Design review: a nanobody against primosomal replication protein N

The target is primosomal replication protein N from Chitinibacteraceae, possibly a single domain of it: MTKSNRVLLYGTLIEKQTLRVTPAGIPVLELVVLHESEQLENDTPRRVTLEAPARASGPVAEALSKLQIGQELKVAGFLVSMGQKFRRRLVLHIEQYELLN

The starting nanobody, numbered sequentially along its chain rather than by an antibody scheme, is: EVQLVESGGGLVQPGGSLRLSCAASDYDISKYYMGWYRQAPGKGREFVAAIGWSGRIIYADSVKGRFTISRDNSKNTVYLQMNSLRAEDTAVYYCAAKSLGSRRYTYWGQGTQVTVSS

In silico complex, binder last:
């Protein structure tokens, strides 16, 4: 029925922009999550590094804006493009998060 | 079992410098995320700086420009050079090593005291 678009990512908050508010009063936050891990690929360890551009809105954005750089967290959400001109540039839209440590 | 031993703490005047060291045993730090954290009395533990296995360096805003993290893989040691120290930098400083595997572990050192006082 509804097509799935779900991402779970463990990482570290390494950048965040100033929280902004839309004309409708909705908080919006842009941030970057660093992910470093070791994954199994065909039973062989592979080291993975990425910096995921991410976005949040509403209460989640407000809460995330209060975190310090270096906070470890697990984020959950879905992928979107940066915009119609940048369809190959992915942004993780964060719906939920959990603080780690 | 990973063992992390911090050293280099002490008493220093405001504006002074200290260099902290974190030596690891039974653990190849070049392959892991290594970090420094600090805790002042009555406060929570605060992130200071980290160096990822890829070499990506991250600083807390409060120390950026004053502190420098580095890694010497030949000595299996991570350093924190602290310059322009301020009273608010007074804390116990902890080294941490974080696993990259599917199970997440954080190994902590015992801490080294840094006191910035006139």
């Amino acid at each position: 029925m509804t097509k799935s678009n779900r991402v779970l990512l463990y990482g570290t908050l390494i950048e965040k922009q100033t929280l902004r508010v839309t004309p409708a009063g909705i908080p919006v936050l842009e941030l970057v999550v660093l992910h470093e891990s070791e994954q199994l690929e065909n039973d062989t360890p592979r080291r993975v590094t990425l910096e995921a551009p991410a976005r949040a809105s509403g209460p989640v954005a407000e809460a995330l804006s209060k975190l310090q750089i270096g906070q470890e967290l697990k984020v959950a959400g879905f992928l979107v493009s940066m915009g119609q001109k940048f369809r190959r540039r992915l942004v993780l839209h964060i719906e939920q998060y959990e603080l780690l440590n | 079992e990973v063992q992390l031993v911090e050293s280099g703490g002490g008493l220093v005047q405001p504006g002074g410098s200290l260099r902290l060291s974190c030596a690891a045993s039974d653990y190849d730090i070049s392959k892991y995320y290594m970090g420094w954290y600090r805790q002042a009395p009555g406060k929570g533990r605060e992130f200071v700086a980290a160096i990822g296995w890829s070499g990506r360096i991250i600083y807390a805003d409060s120390v950026k420009g004053r502190f420098t993290i580095s890694r010497d893989n030949s000595k299996n040691t991570v350093y924190l050079q602290m310059n322009s120290l301020r009273a608010e930098d007074t804390a116990v400083y902890y080294c941490a090593a974080k696993s990259l595997g599917s199970r997440r572990y954080t190994y902590w050192g015992q801490g080294t005291q840094v006191t910035v006082s006139s």

All structures and binding outcomes described here are computational predictions, and none has been measured.

The first step changes G to N at position 52, in the binder's CDR2, and the result is a large predicted loss. The glycine only grazes target E36, and with asparagine the nanobody cannot be placed on the target with confidence. There may be too little room here for the added side chain. The starting design remains the baseline, the best design so far and the one on which the next step builds.

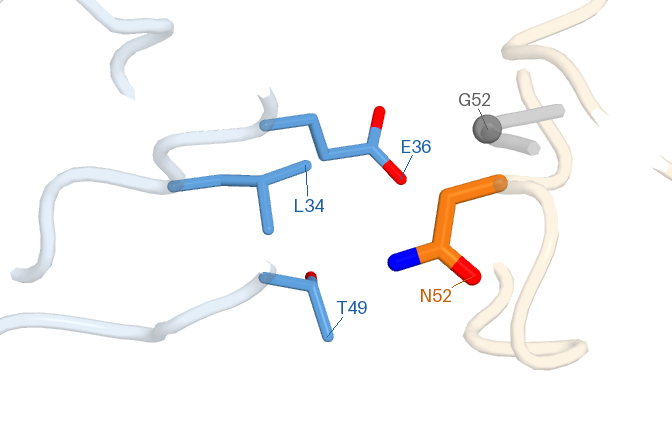
G to N at binder position 52, with the old side chain in gray, the new one in orange, and target L34, E36 and T49 in blue. These views use one predicted model apiece and draw its polar contacts as dashes; only those that persist from model to model count as bonds in the text.

Changing Y to F at position 33, in CDR1, gives a predicted gain. The tyrosine lightly touches target T12, E36 and E72, while phenylalanine brushes T12, L34 and E36. The substitution removes only a hydroxyl, which may be costly to bury without a good hydrogen-bond partner. F33 joins the baseline.

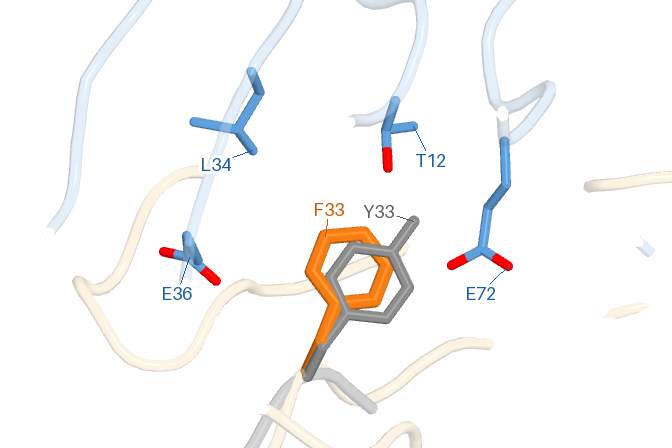
Y to F at position 33, with target T12, L34, E36 and E72.

The next step pairs W to Q at position 53 with S to N at position 54, both in CDR2, for a predicted loss. Glutamine keeps the tryptophan's backbone hydrogen bond to target E36 and its packing against E36 and R47, but drops a hydrogen bond to T49. Serine hydrogen-bonds to E36 through both backbone and side chain and rests against T49, whereas asparagine hardly meets either residue. Binder R56 also loses its packing against target L34. The thinner hydrogen bonding could explain the loss, though neither substitution can be blamed alone.

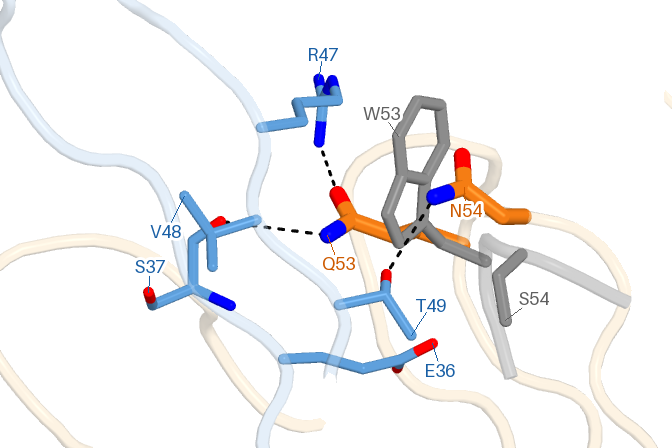
W to Q at position 53 and S to N at position 54, with target E36, R47 and T49.

S to N at position 54, combined with R to Y at position 104 in CDR3, produces a predicted loss. Here asparagine retains the backbone bond to target E36 and the contact with T49, but lacks the serine's side-chain bond to E36. Tyrosine keeps the arginine's packing against target L100, and also lies against and hydrogen-bonds to target E72. These additions apparently do not make up for the missing serine bond, the removal of a positive charge near a glutamate, or both.

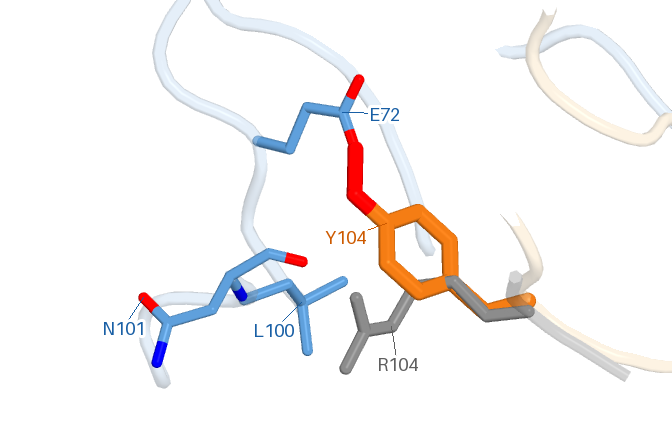
R to Y at position 104, with target E72, L100 and N101.

A change of G to A at position 52 brings a predicted gain. Where glycine grazes only target E36, alanine also reaches L34. Elsewhere, binder R56 stops packing against target L34, and binder L100 loses its backbone hydrogen bond with target E38, so the contacts alone do not explain the gain. A methyl group may fill a small gap or steady the loop. A52 is carried forward with F33.

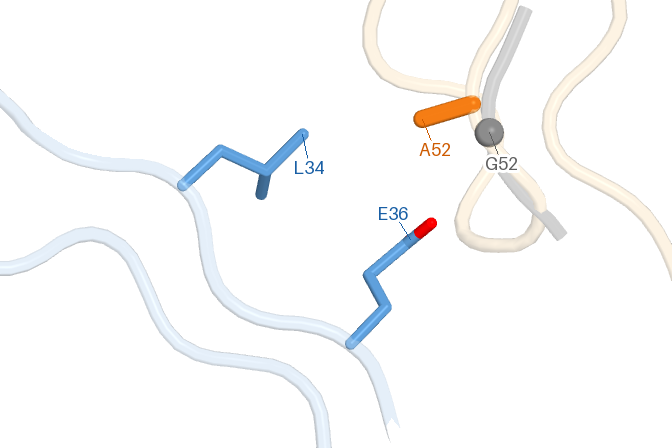
G to A at position 52, with target L34 and E36.

Going from A to R at position 52 causes a large predicted loss. In place of alanine's light contacts, arginine hydrogen-bonds to target T12, presses against T12 and L34, and forms salt bridges with E36 and E72. Its CDR2 neighbors S54 and R56 gain packing too. In CDR3, however, binder K98, L100 and R104 lose their packing against target E72, E36 and Y10, respectively. The long side chain seems to make its own contacts at the expense of that loop's fit, and alanine stays.

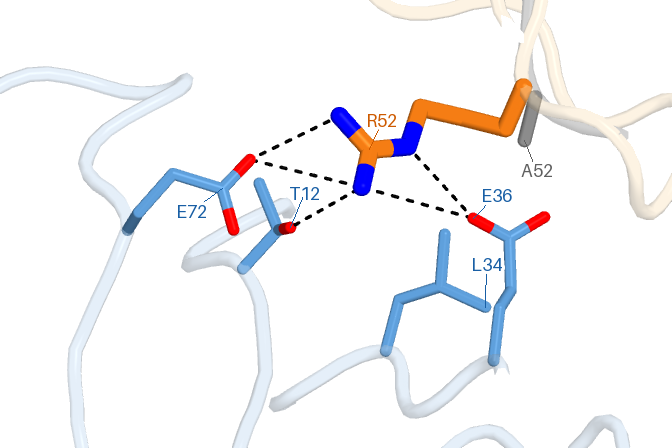
A to R at position 52, with target T12, L34, E36 and E72.

Together, R to I at position 56 in CDR2 and R to H at position 104 give a predicted loss. Isoleucine trades salt bridges with target E15 and E51 for nonpolar contact with L34. In this baseline, binder R104 lies against target Y10 and L100 and forms a salt bridge with E72, and histidine keeps only the Y10 contact. Binder W53 adds a hydrogen bond to target E36, but the lost charge pairs probably matter more. How the cost divides between the two substitutions is unknown.

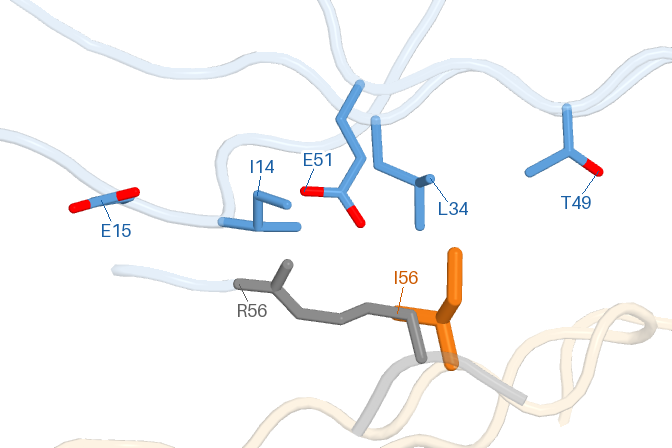
R to I at position 56, with target E15, L34 and E51.

Y to F at position 59, in CDR2, leaves predicted binding about the same. Either ring only skims target I69, which suggests that the hydroxyl does little at the interface. The baseline keeps Y59.

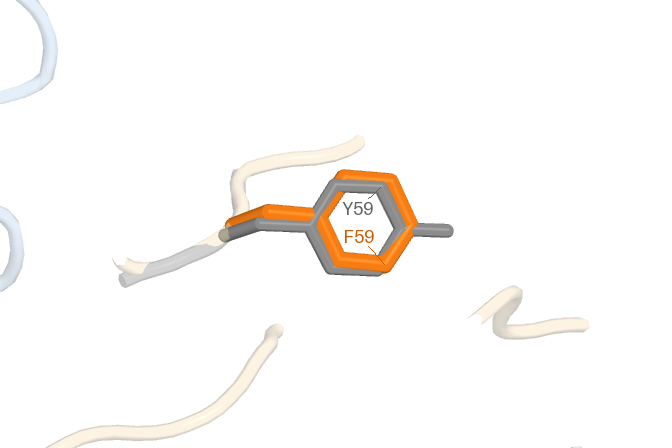
Y to F at position 59, with no target residue near enough to be drawn.

Combining W to K at position 53 with R to Y at position 56 leads to a large predicted loss. In the baseline, the tryptophan lies against target E36 and R47, with a backbone bond to E36, and the arginine pairs with E15 and E51. The variant has no reliable bound model from which to read contacts. Tyrosine cannot replace those salt bridges, which is a plausible cause, and a lysine near target R47 could add repulsion.

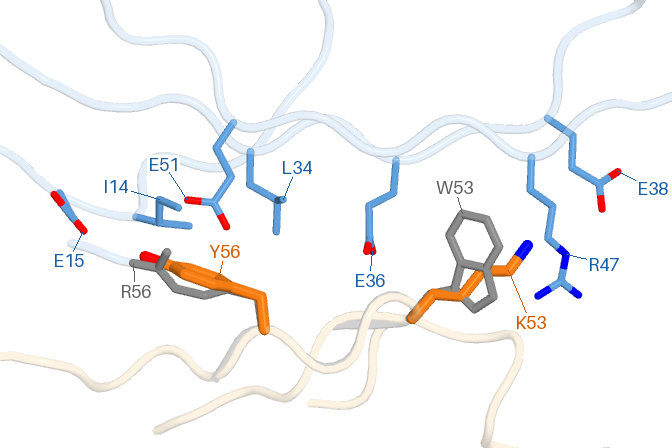
W to K at position 53 and R to Y at position 56, laid onto the baseline's pose, with target E15, E36, R47 and E51.

With I to T at position 58, in CDR2, the design suffers a large predicted loss. Both residues sit against target I14, and binder F33 even gains packing against target L34, so the contacts offer no clear explanation. Threonine is branched like isoleucine but smaller and polar, and it may cover this nonpolar spot less well.

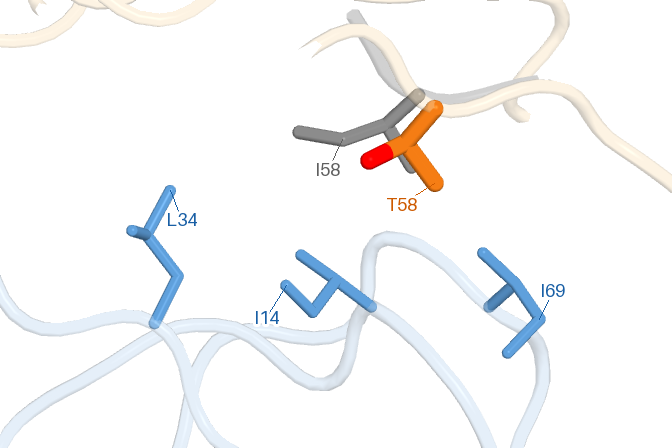
I to T at position 58, with target I14, L34 and I69.

The following step, I to E at position 58, is also a large predicted loss. Isoleucine rests on target I14, while the glutamate variant finds no convincing placement. A carboxylate is costly to bury against a hydrocarbon side chain. Taken with the threonine result, this suggests that the position needs a hydrophobic residue.

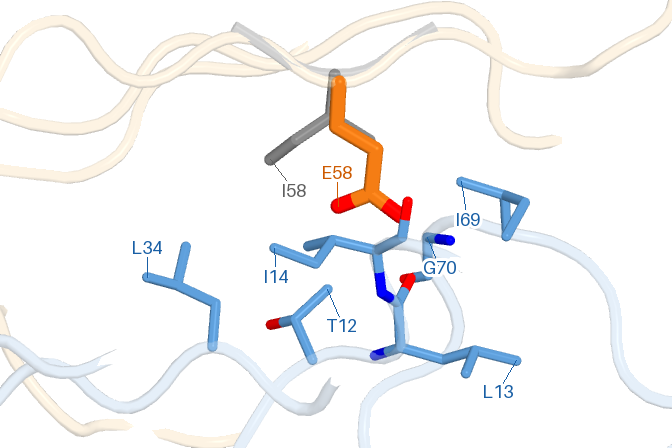
I to E at position 58, laid onto the baseline's pose, with target I14, L34 and I69.

Substituting W to F at position 53 makes no appreciable difference to predicted binding. Phenylalanine preserves the backbone bond to target E36 and the packing against E36 and R47, and adds contact with T49. Binder L100 regains its backbone bond with target E38, while binder R104 loses its packing against target Y10. Tryptophan's larger ring appears dispensable, but the baseline is unchanged.

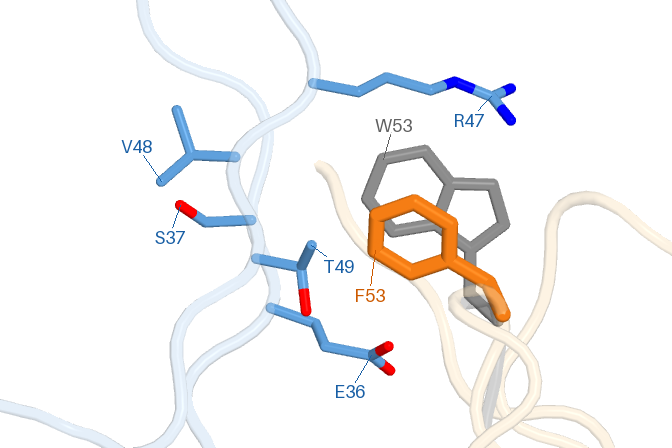
W to F at position 53, with target E36, R47 and T49.

In CDR1, K to I at position 31 results in a large predicted loss. Both residues lie against target R47, so the contacts do not account for it. A branched, hydrophobic side chain may suit the loop less well than flexible lysine, or the positive charge may help near an acidic site.

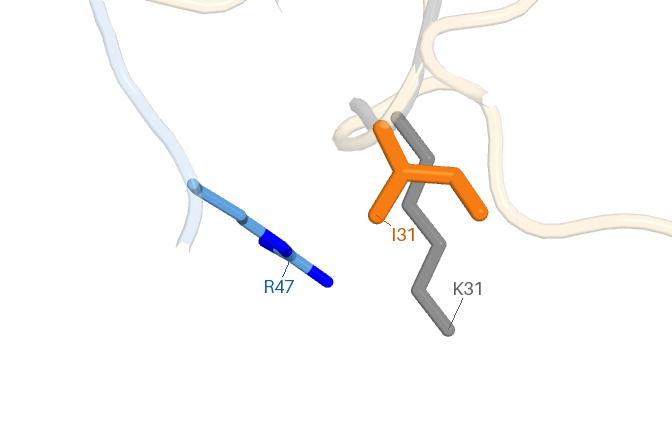
K to I at position 31, with target R47.

R to N at position 56 comes out as a large predicted loss. Arginine bridges target E15 and E51, and with asparagine the complex can no longer be modelled confidently. This step isolates position 56, and the likely reading is that a short, neutral amide has neither the reach nor the charge to hold the two glutamates.

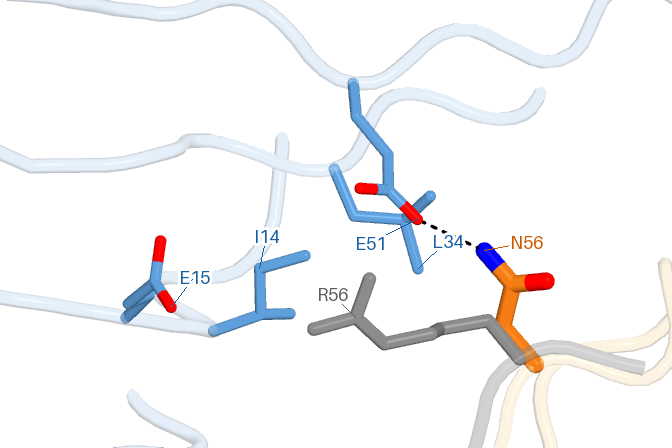
R to N at position 56, with target I14, E15, L34 and E51.

Predicted binding holds steady after S to Y at position 30, in CDR1. Serine and tyrosine each make only glancing contact with target R47. The position appears to lie at the rim, where a ring fits but adds little, and S30 is retained.

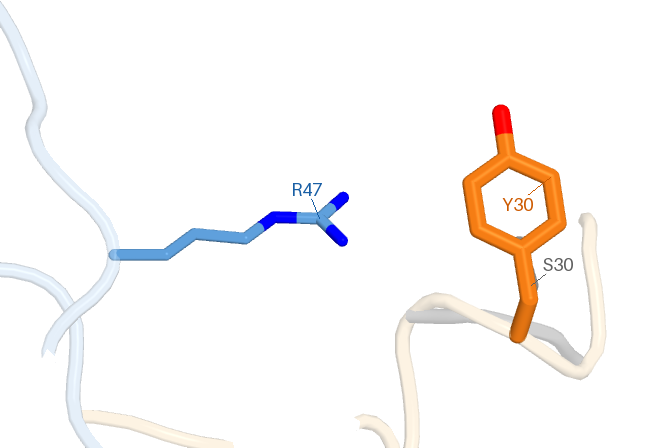
S to Y at position 30, with target R47.

Changing R to L at position 56 yields a large predicted loss. Leucine settles against target L34 and E51, but the salt bridges with E15 and E51 are gone. Since both a polar and a nonpolar replacement fare badly on their own, arginine's long reach and positive charge seem to be what counts.

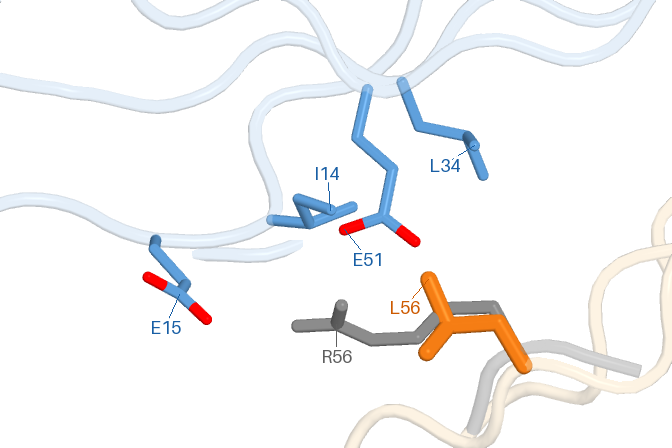
R to L at position 56, with target E15, L34 and E51.

Two CDR2 substitutions, W to A at position 53 and I to L at position 57, together bring a predicted gain. Alanine gives up the ring's packing against target E36 and R47, but keeps the backbone hydrogen bond to E36 and adds one to R47. Neither residue at position 57 makes lasting contact with the target. Binder F33 now packs against target L34 and binder L100 recovers its backbone bond with target E38, although binder S54 loses its side-chain bond to E36. The smaller residue may let the backbone seat better, or leucine may adjust the loop, and this step cannot separate the two. Both enter the baseline.

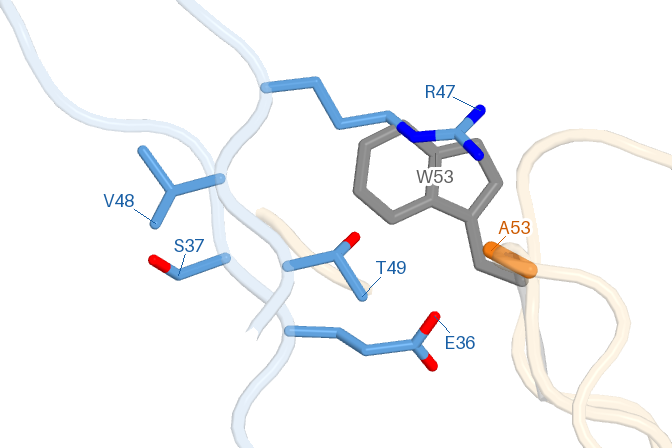
W to A at position 53, with target E36, R47 and T49.

R to V at position 103, in CDR3, is essentially neutral for predicted binding. Neither side chain engages the target consistently, which probably explains why this arginine can be removed at little cost. The baseline keeps R103.

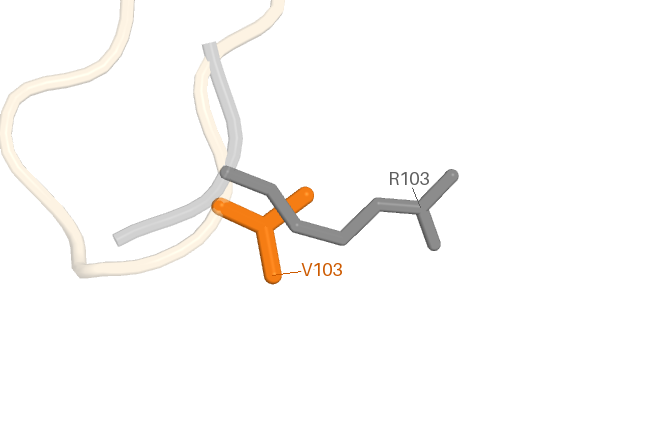
R to V at position 103, with no target residue close enough to appear.

A to R at position 52, now made with alanine next door at position 53, again gives a large predicted loss. Binder A52 lightly touches target L34 and E36, while the arginine variant has no dependable bound arrangement. Removing the neighboring tryptophan does not seem to open room for a long side chain.

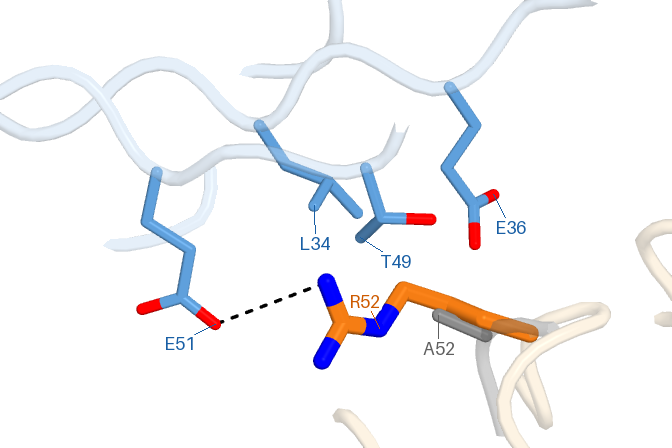
A to R at position 52, with target L34, E36, T49 and E51.

The best design overall carries Y to F at position 33, G to A at position 52, W to A at position 53 and I to L at position 57. It shows a large predicted gain over the start, and its interface is modelled with moderate confidence.

Its sequence is: EVQLVESGGGLVQPGGSLRLSCAASDYDISKYFMGWYRQAPGKGREFVAAIAASGRLIYADSVKGRFTISRDNSKNTVYLQMNSLRAEDTAVYYCAAKSLGSRRYTYWGQGTQVTVSS

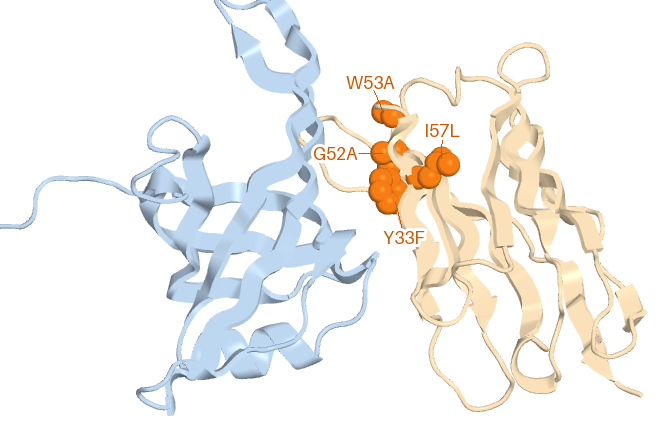
The whole final complex, with the target in pale blue, the binder in pale orange, and the side chains that differ from the start as orange spheres.

The predictions favor a binder that meets this target's glutamates with long, positive side chains. The clearest case is binder R56, paired with target E15 and E51, since every variant that replaces it is a predicted loss. Binder K98 and R104 both pair with target E72, and R104 also contacts target Y10, although K98 is never varied and R104 changes only alongside other positions. Nonpolar contacts complete this part of the site, with binder I58 on target I14, binder F33 on target L34, and the untested framework residue F47 on target I69 and G70. Position 58 appears to need a hydrophobic side chain, and position 33 does better with phenylalanine than with tyrosine.

Around target E36, E38 and R47, the modelled interface relies on backbone hydrogen bonds from binder A53, S54 and L100. The predictions favor alanine at position 52 and require no ring at position 53, where alanine does well in company with L57. Serine is the safer choice at position 54, on the evidence of paired substitutions only. They argue against side chains as large as asparagine or arginine at position 52, neutral residues at position 56, polar or acidic ones at position 58, and isoleucine in place of K31, while the substitutions tried at positions 30, 59 and 103 make little difference.